# Fitting a nanobody to a YybH family protein

This site on a YybH family protein from an unclassified Ruegeria posed a problem of mixed chemistry. Nonpolar side chains lay among lysines, acidic residues and exposed backbone, so a binder had to cover greasy patches while satisfying the polar groups beside them. The binder was a 113-residue nanobody (VHH). All structures and outcomes here were computed, and none was tested experimentally.

Target sequence: MRKLLTLGAFALTATAAFADDPVAELNAVNDAFNAGIAEQDVQGLLGLYRENTMWIEPGKPMTEGLDEARKLFEFVTSKNGDVTHSINHLFVSDDASLAVMIGDVNVKIESAGIDGHGTYLYVLDQVDDEWKIIGDMWNQVAE

Starting nanobody: EVQLVESGGGVVQPGGSLRLSCVASRIIGSNDMFAWYRQTPGNQRDWLATIITSDFQDYADSVKGRFTVSRDNAKNTVYLQMNSLRPEDTALYYCRDILRDYWGQGTLVTVSS

A model of the two together, with the target as the first chain:
Amino acid sequence: MRKLLTLGAFALTATAAFADDPVAELNAVNDAFNAGIAEQDVQGLLGLYRENTMWIEPGKPMTEGLDEARKLFEFVTSKNGDVTHSINHLFVSDDASLAVMIGDVNVKIESAGIDGHGTYLYVLDQVDDEWKIIGDMWNQVAE
Amino acid sequence: EVQLVESGGGVVQPGGSLRLSCVASRIIGSNDMFAWYRQTPGNQRDWLATIITSDFQDYADSVKGRFTVSRDNAKNTVYLQMNSLRPEDTALYYCRDILRDYWGQGTLVTVSS
């Protein structure tokens, strides 16, 4: 009855499966970032972040809010830049309320002559079954 | 190894202007990131401005609108144009290659009547 028939279809609509699988949900955040860059969707990219996100760039003090992220995403997308994140490590708290994502970032902005790579680190929290970035830090490898 | 040499510091009256230069010993490329800092005695170095590309810079609130960072890759030089100088801008000014974490020796700016 319930599981065999309805679950086949409901497993595909299983938002609960995402809610019960924080690794899959966090991979979806990463996929949404990559898709947002590819689609030049600045609003979609900013939507991955809490409004009061801590933003940590190399060589400058930490800032709070979306202003720096908006500036960067507008620059990258206006130049048809390519930014790709690949996850290396995920750490999730026992109660799935907090996570850390660490991975590789590649940046190619041909019109600006940029072809670089480095590491990105996200801190994320889960509120109302939705993961958002509350801290974003990266570096870039010197070549 | 990259060496950075700052120059252009000096004594200037309030409201005046100075342009600082930071010359790198190696060819600088589009992926290189540079920043300017300043330091007063007994304090940490304060970040002022970062330049990633000619079209992408950031500024500390304390200097936004008065200072402009720029670069000339053909001359291996990063500049800091300082306008509307105030006595509180008196400091030792440093250039930094952010990714390699190299610092220049600093150039002194004194703003006094």

Numbering is sequential along each chain and follows no antibody scheme. Residues belong to the binder unless labelled as the target's. Each mutant was compared with the baseline, the best design up to that point.

## 1. S30I/T53H/F56Y/D58E

The S30I/T53H/F56Y/D58E mutant was predicted to bind far more weakly than the baseline. Originally, S30 in CDR1 lay against target G113. In CDR2, T53 touched target I114, F56 rested on target K71, L72 and F75, and D58 formed salt bridges with target K60 and K71. The mutant could not be placed reliably, and no single substitution could be blamed.

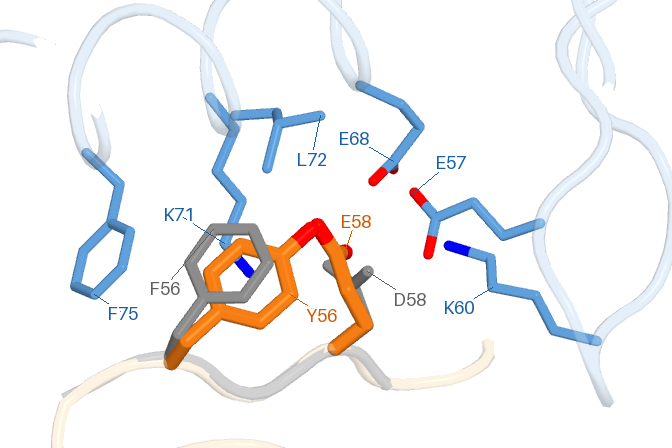
F56Y and D58E overlaid on the baseline pose near target K60, K71, L72 and F75, with old side chains gray, new ones orange and target residues blue. These views use one predicted model apiece and draw its polar contacts as dashes; the text follows the consensus of the predictions, so the two can differ.

## 2. D58H/L99G

In short, the prediction for D58H/L99G was far worse. Histidine removed the negative charge that had paired with target K60 and K71, while glycine removed the CDR3 side chain that had covered target Q140 and A142. Either loss might explain why no dependable binding arrangement emerged.

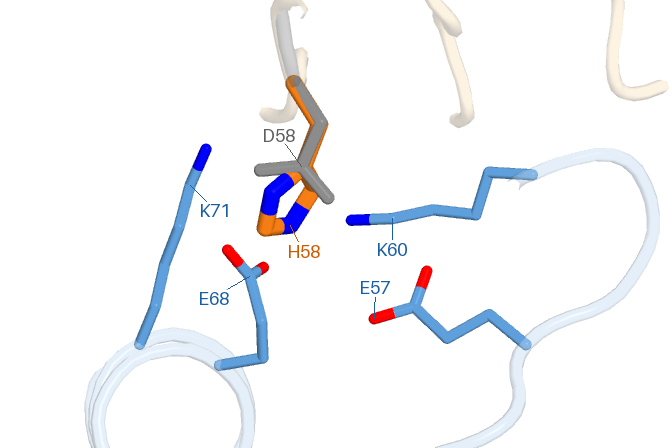
D58H overlaid on the baseline pose among target E57, K60, E68 and K71.

## 3. S30N/N31S/M33L/D55E

Carrying S30N/N31S/M33L/D55E, the nanobody was expected to bind about as well as the baseline, which stayed in place. Position 30 traded packing on target G113 for a hydrogen bond to the backbone of target A112. S31 preserved the hydrogen bonds to target D115 and Q140, L33 only grazed target Q140 as methionine had, and E55 kept the salt bridge to target K79. These conservative changes apparently left the useful chemistry intact.

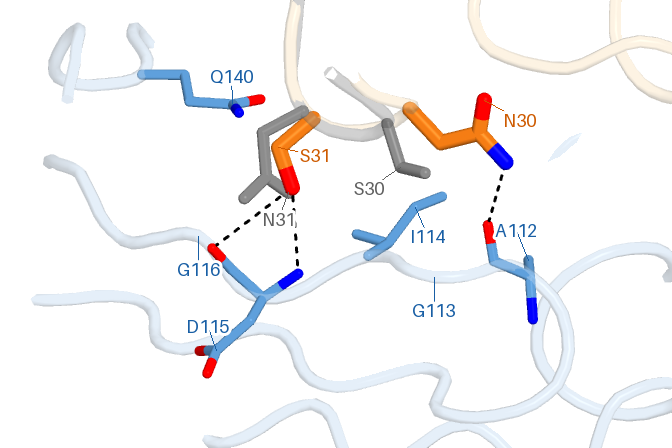
N31S and S30N beside target A112, G113, D115 and Q140.

## 4. T53I/I98H

The T53I/I98H mutant showed much weaker predicted binding. T53 had touched target I114, and I98 in CDR3 had leaned on target P58. Isoleucine added bulk at the first site and histidine brought a polar ring to the second, but without a trustworthy pose, crowding and mismatched polarity remained guesses.

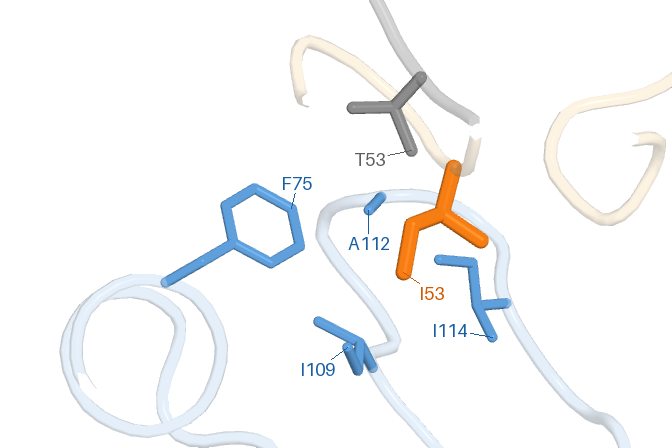
T53I superimposed on the baseline pose near target F75, I109, A112 and I114.

## 5. S30D/F56L/I98S/L99A

The computed verdict on S30D/F56L/I98S/L99A was much worse, with no credible placement on the target. Aspartate introduced a charge where serine had met target G113. The other substitutions shrank the side chains that had covered the target's K71 helix, P58 and A142, so lost nonpolar packing was a plausible cause.

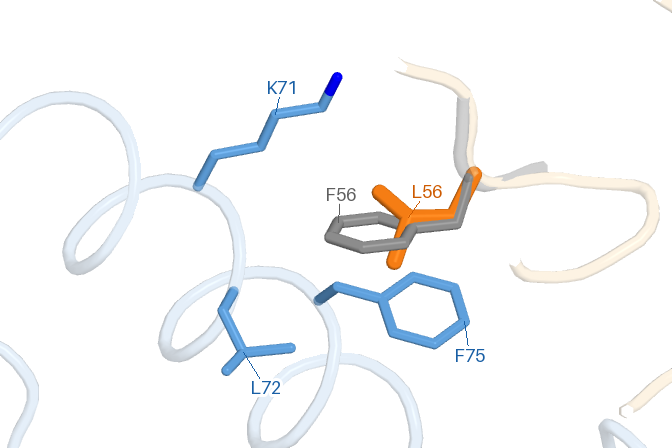
F56L superimposed on the baseline pose against target K71, L72 and F75.

## 6. S30N

With S30N alone, the nanobody was predicted to be a stronger binder, and it became the baseline. Asparagine kept the contact with target G113, and its longer amide side chain added a hydrogen bond to the backbone of target A112. That bond probably supplied the gain, which the accompanying substitutions in mutant 3 seemed to have cancelled.

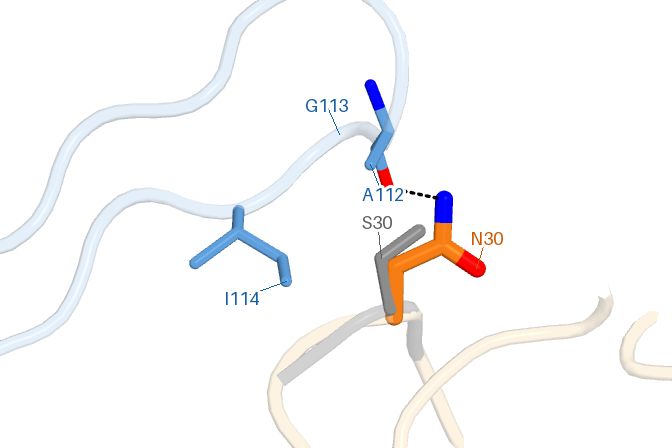
S30N beside target A112, G113 and I114.

## 7. N30L/N31H/I52L/F56L

The N30L/N31H/I52L/F56L mutant was expected to bind far less well than the new baseline, and its position was unresolved. Leucine had no polar side chain to replace the bond from N30 to target A112, and histidine may have fitted poorly where N31 had bonded to target D115 and Q140. I52 had only brushed target I114, whereas F56L again removed the ring lying on target K71, L72 and F75.

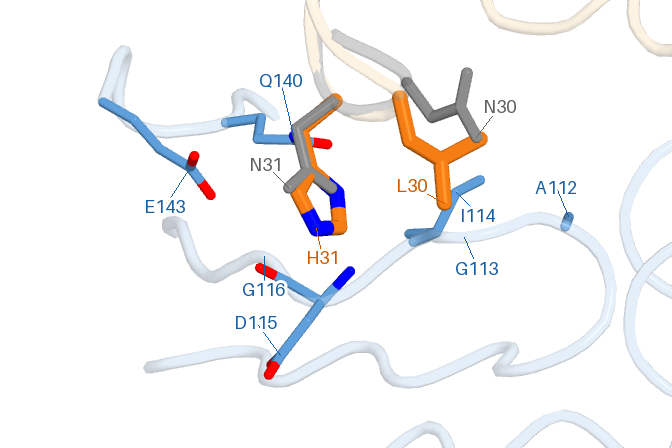
N31H and N30L laid onto the baseline pose near target A112, G113, D115 and Q140.

## 8. T53L/L99T

Put briefly, T53L/L99T was modelled as far worse. Leucine enlarged the residue facing target I114, and threonine offered less nonpolar surface to target Q140 and A142. No reliable complex emerged, as with the earlier T53 mutants, although none of them changed that position alone.

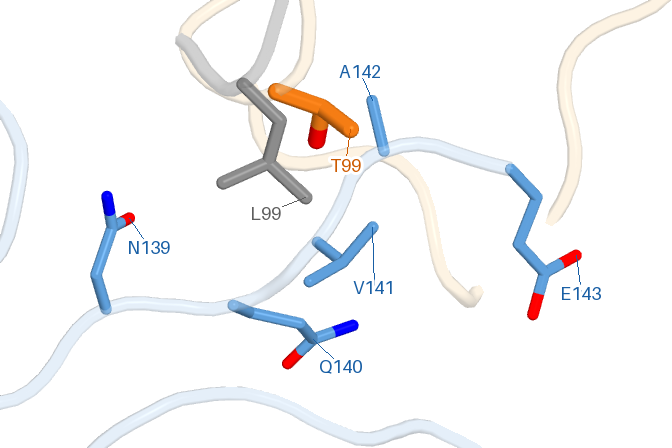
L99T laid onto the baseline pose along target N139 to E143.

## 9. R96Q

Bearing R96Q, the nanobody was computed to be a far weaker binder. R96 in CDR3 had scarcely reached target G59, and glutamine made no lasting contact. Elsewhere, framework Y37 lost its hydrogen bond to the backbone of target G59, and M33 left target W138. W47 and T50 gained bonds to that same backbone, and I98 gained packing there. The arginine may therefore have organized its neighbors in a way these new contacts could not make up for.

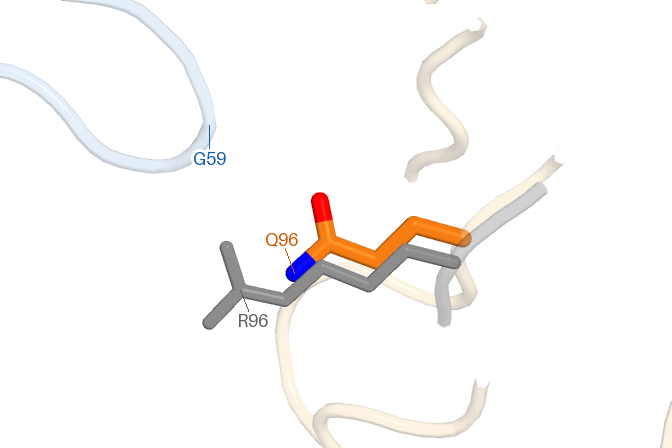
R96Q near target G59.

## 10. S54P/I98V

The S54P/I98V mutant was predicted to bind more strongly, and both substitutions were carried forward. Position 54 had no persistent target contact before or after, and valine sat on target P58 as isoleucine had. N31 gained packing on target I114, while M33 lost contact with target Q140. Proline may have stiffened CDR2, or valine may have fitted better, but the contacts did not settle it.

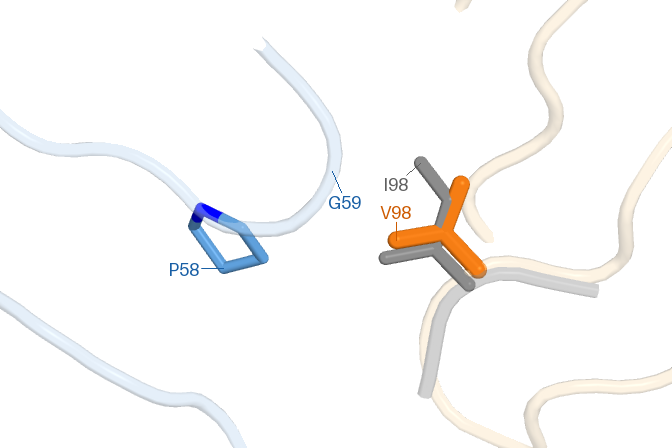
I98V beside target P58 and G59.

## 11. Q57D

In a word, the prediction for Q57D was neutral, and it was not kept. This CDR2 residue bonded to target K71 through its own backbone both before and after, which probably explained why the new negative charge brought no benefit. N31 lost its packing on target I114 at no evident cost.

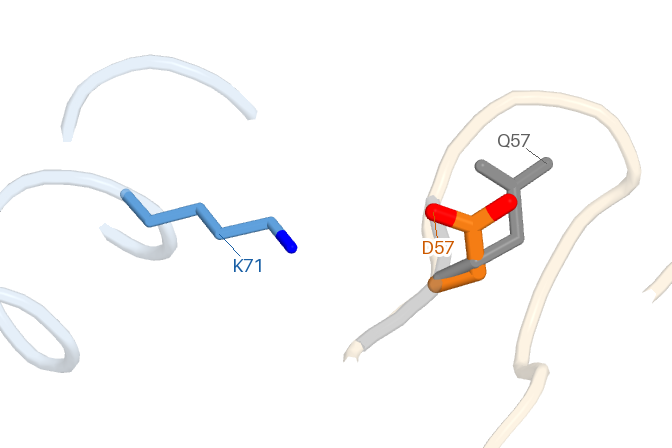
Q57D beside target K71.

## 12. N31Y/I52F

With N31Y/I52F, the nanobody was expected to be a much weaker binder. N31 had nestled against target I114 and D115 and bonded to the latter's backbone, while I52 had just reached target I114. Aromatic rings may have overfilled the space beside this strand, though the pose was too uncertain to show it.

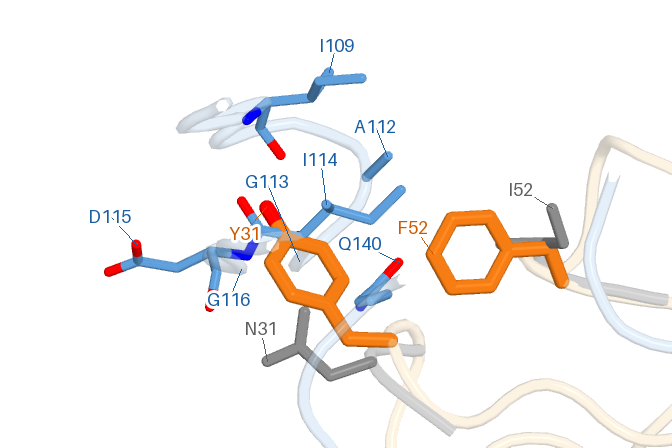
N31Y and I52F overlaid on the baseline pose near target I114, D115 and Q140.

## 13. G29S/Q57T/L99F/D101N

The G29S/Q57T/L99F/D101N mutant showed stronger predicted binding and became the baseline. F99 retained leucine's contacts with target Q140 and A142 and also reached target P58. T57 kept the backbone bond to target K71, and positions 29 and 101 still made no regular contact. The broader packing of phenylalanine offered one explanation, but it was never tested apart from the other substitutions.

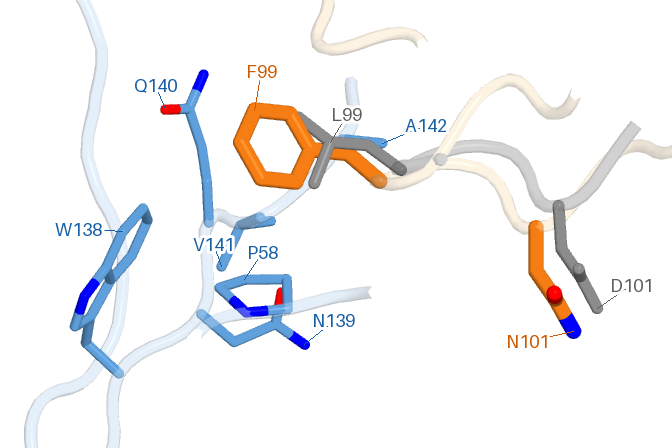
L99F and D101N with target P58, W138, Q140 and A142.

## 14. N31K/F56D

The computed verdict on N31K/F56D was far worse, and no convincing pose was found. A long lysine replaced the compact amide bonded to target D115, and aspartate replaced the ring on target K71, L72 and F75. Burying a charge in either place would probably have been costly.

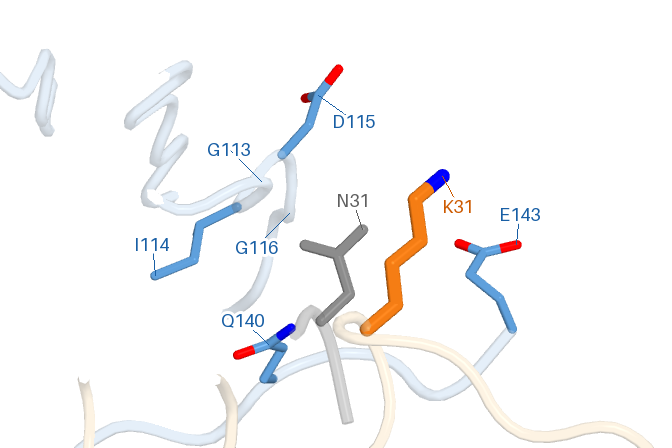
N31K near target I114, D115, Q140 and E143.

## 15. V98N

Carrying V98N, the nanobody was predicted to be a weaker binder. Valine had packed against target P58, whereas asparagine only skimmed target P58 and G59. M33 gained contact with that proline but did not compensate. The nonpolar proline ring appeared to prefer a hydrocarbon partner to an amide.

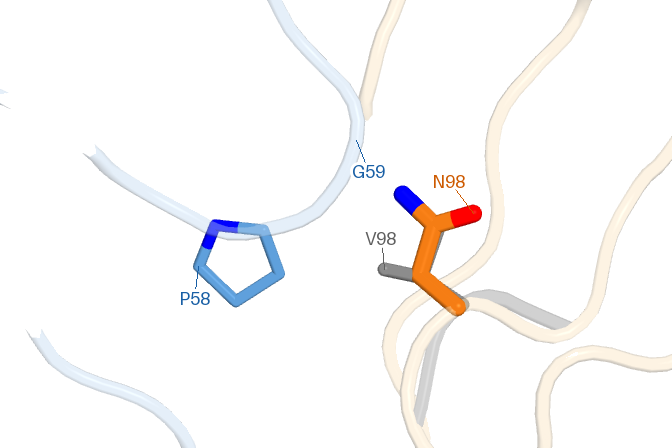
V98N beside target P58 and G59.

## 16. D58T/R100L

Summed up in a word, the prediction for D58T/R100L was worse. T58 still touched target K71 and escaped the like charge of target E68, but gave up the salt bridges to target K60 and K71. L100 lay on target A142 as arginine had, and N31 lost packing on target D115. The missing salt bridges seemed the likeliest cause, although R100L could have contributed.

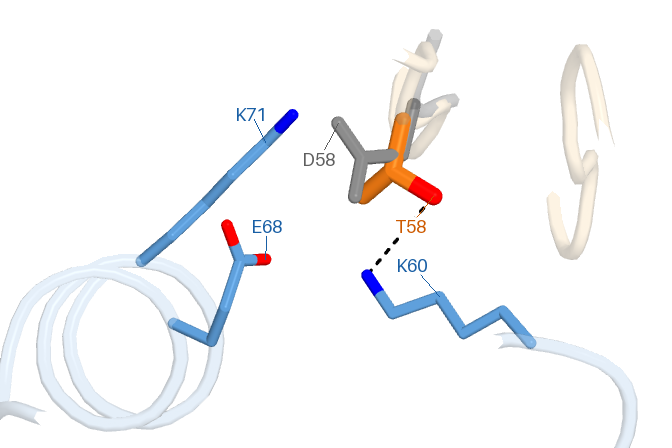
D58T among target K60, E68 and K71.

## What the target favored

The best design was mutant 13, which carried G29S/S30N/S54P/Q57T/I98V/L99F/D101N relative to the start. It was predicted to be far better than the starting nanobody, and its interface was modelled with confidence.

Final nanobody: EVQLVESGGGVVQPGGSLRLSCVASRIISNNDMFAWYRQTPGNQRDWLATIITPDFTDYADSVKGRFTVSRDNAKNTVYLQMNSLRPEDTALYYCRDVFRNYWGQGTLVTVSS

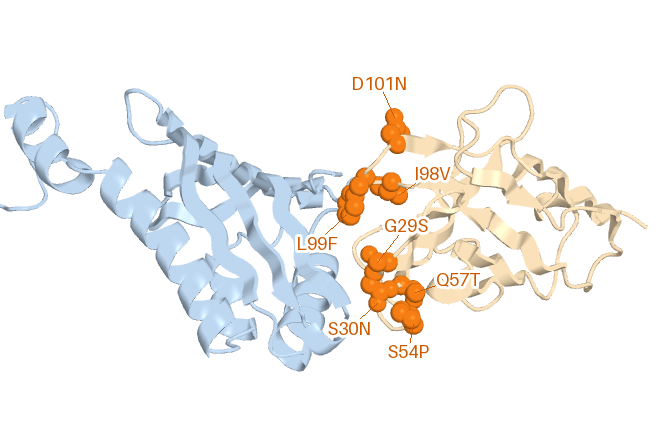
The final complex, with the target pale blue, the binder pale orange and side chains that differ from the start as orange spheres.

The predictions favored compact polar residues along the target's backbone from A112 to D115: asparagine at 30, and asparagine or possibly serine at 31. They favored nonpolar cover for target P58, with valine or isoleucine at 98 and a phenylalanine at 99 that also spanned target Q140 and A142. In CDR2, the best design retained the small T53 on target I114, the aromatic F56 on the target helix, and acids at 55 and 58 facing target lysines. Position 57 bonded through its backbone and tolerated different side chains. Framework Y37 and W47 held the target's G59 to P61 loop, and R96 was worth preserving despite its slight direct contact.

The clearest things to avoid were glutamine at 96 and asparagine at 98, each tested alone. The predictions also disfavored mutants with bulkier residues at 31 or 53, a replacement for F56, a smaller residue at 99 or no charge at 58, though that evidence came only from combined substitutions.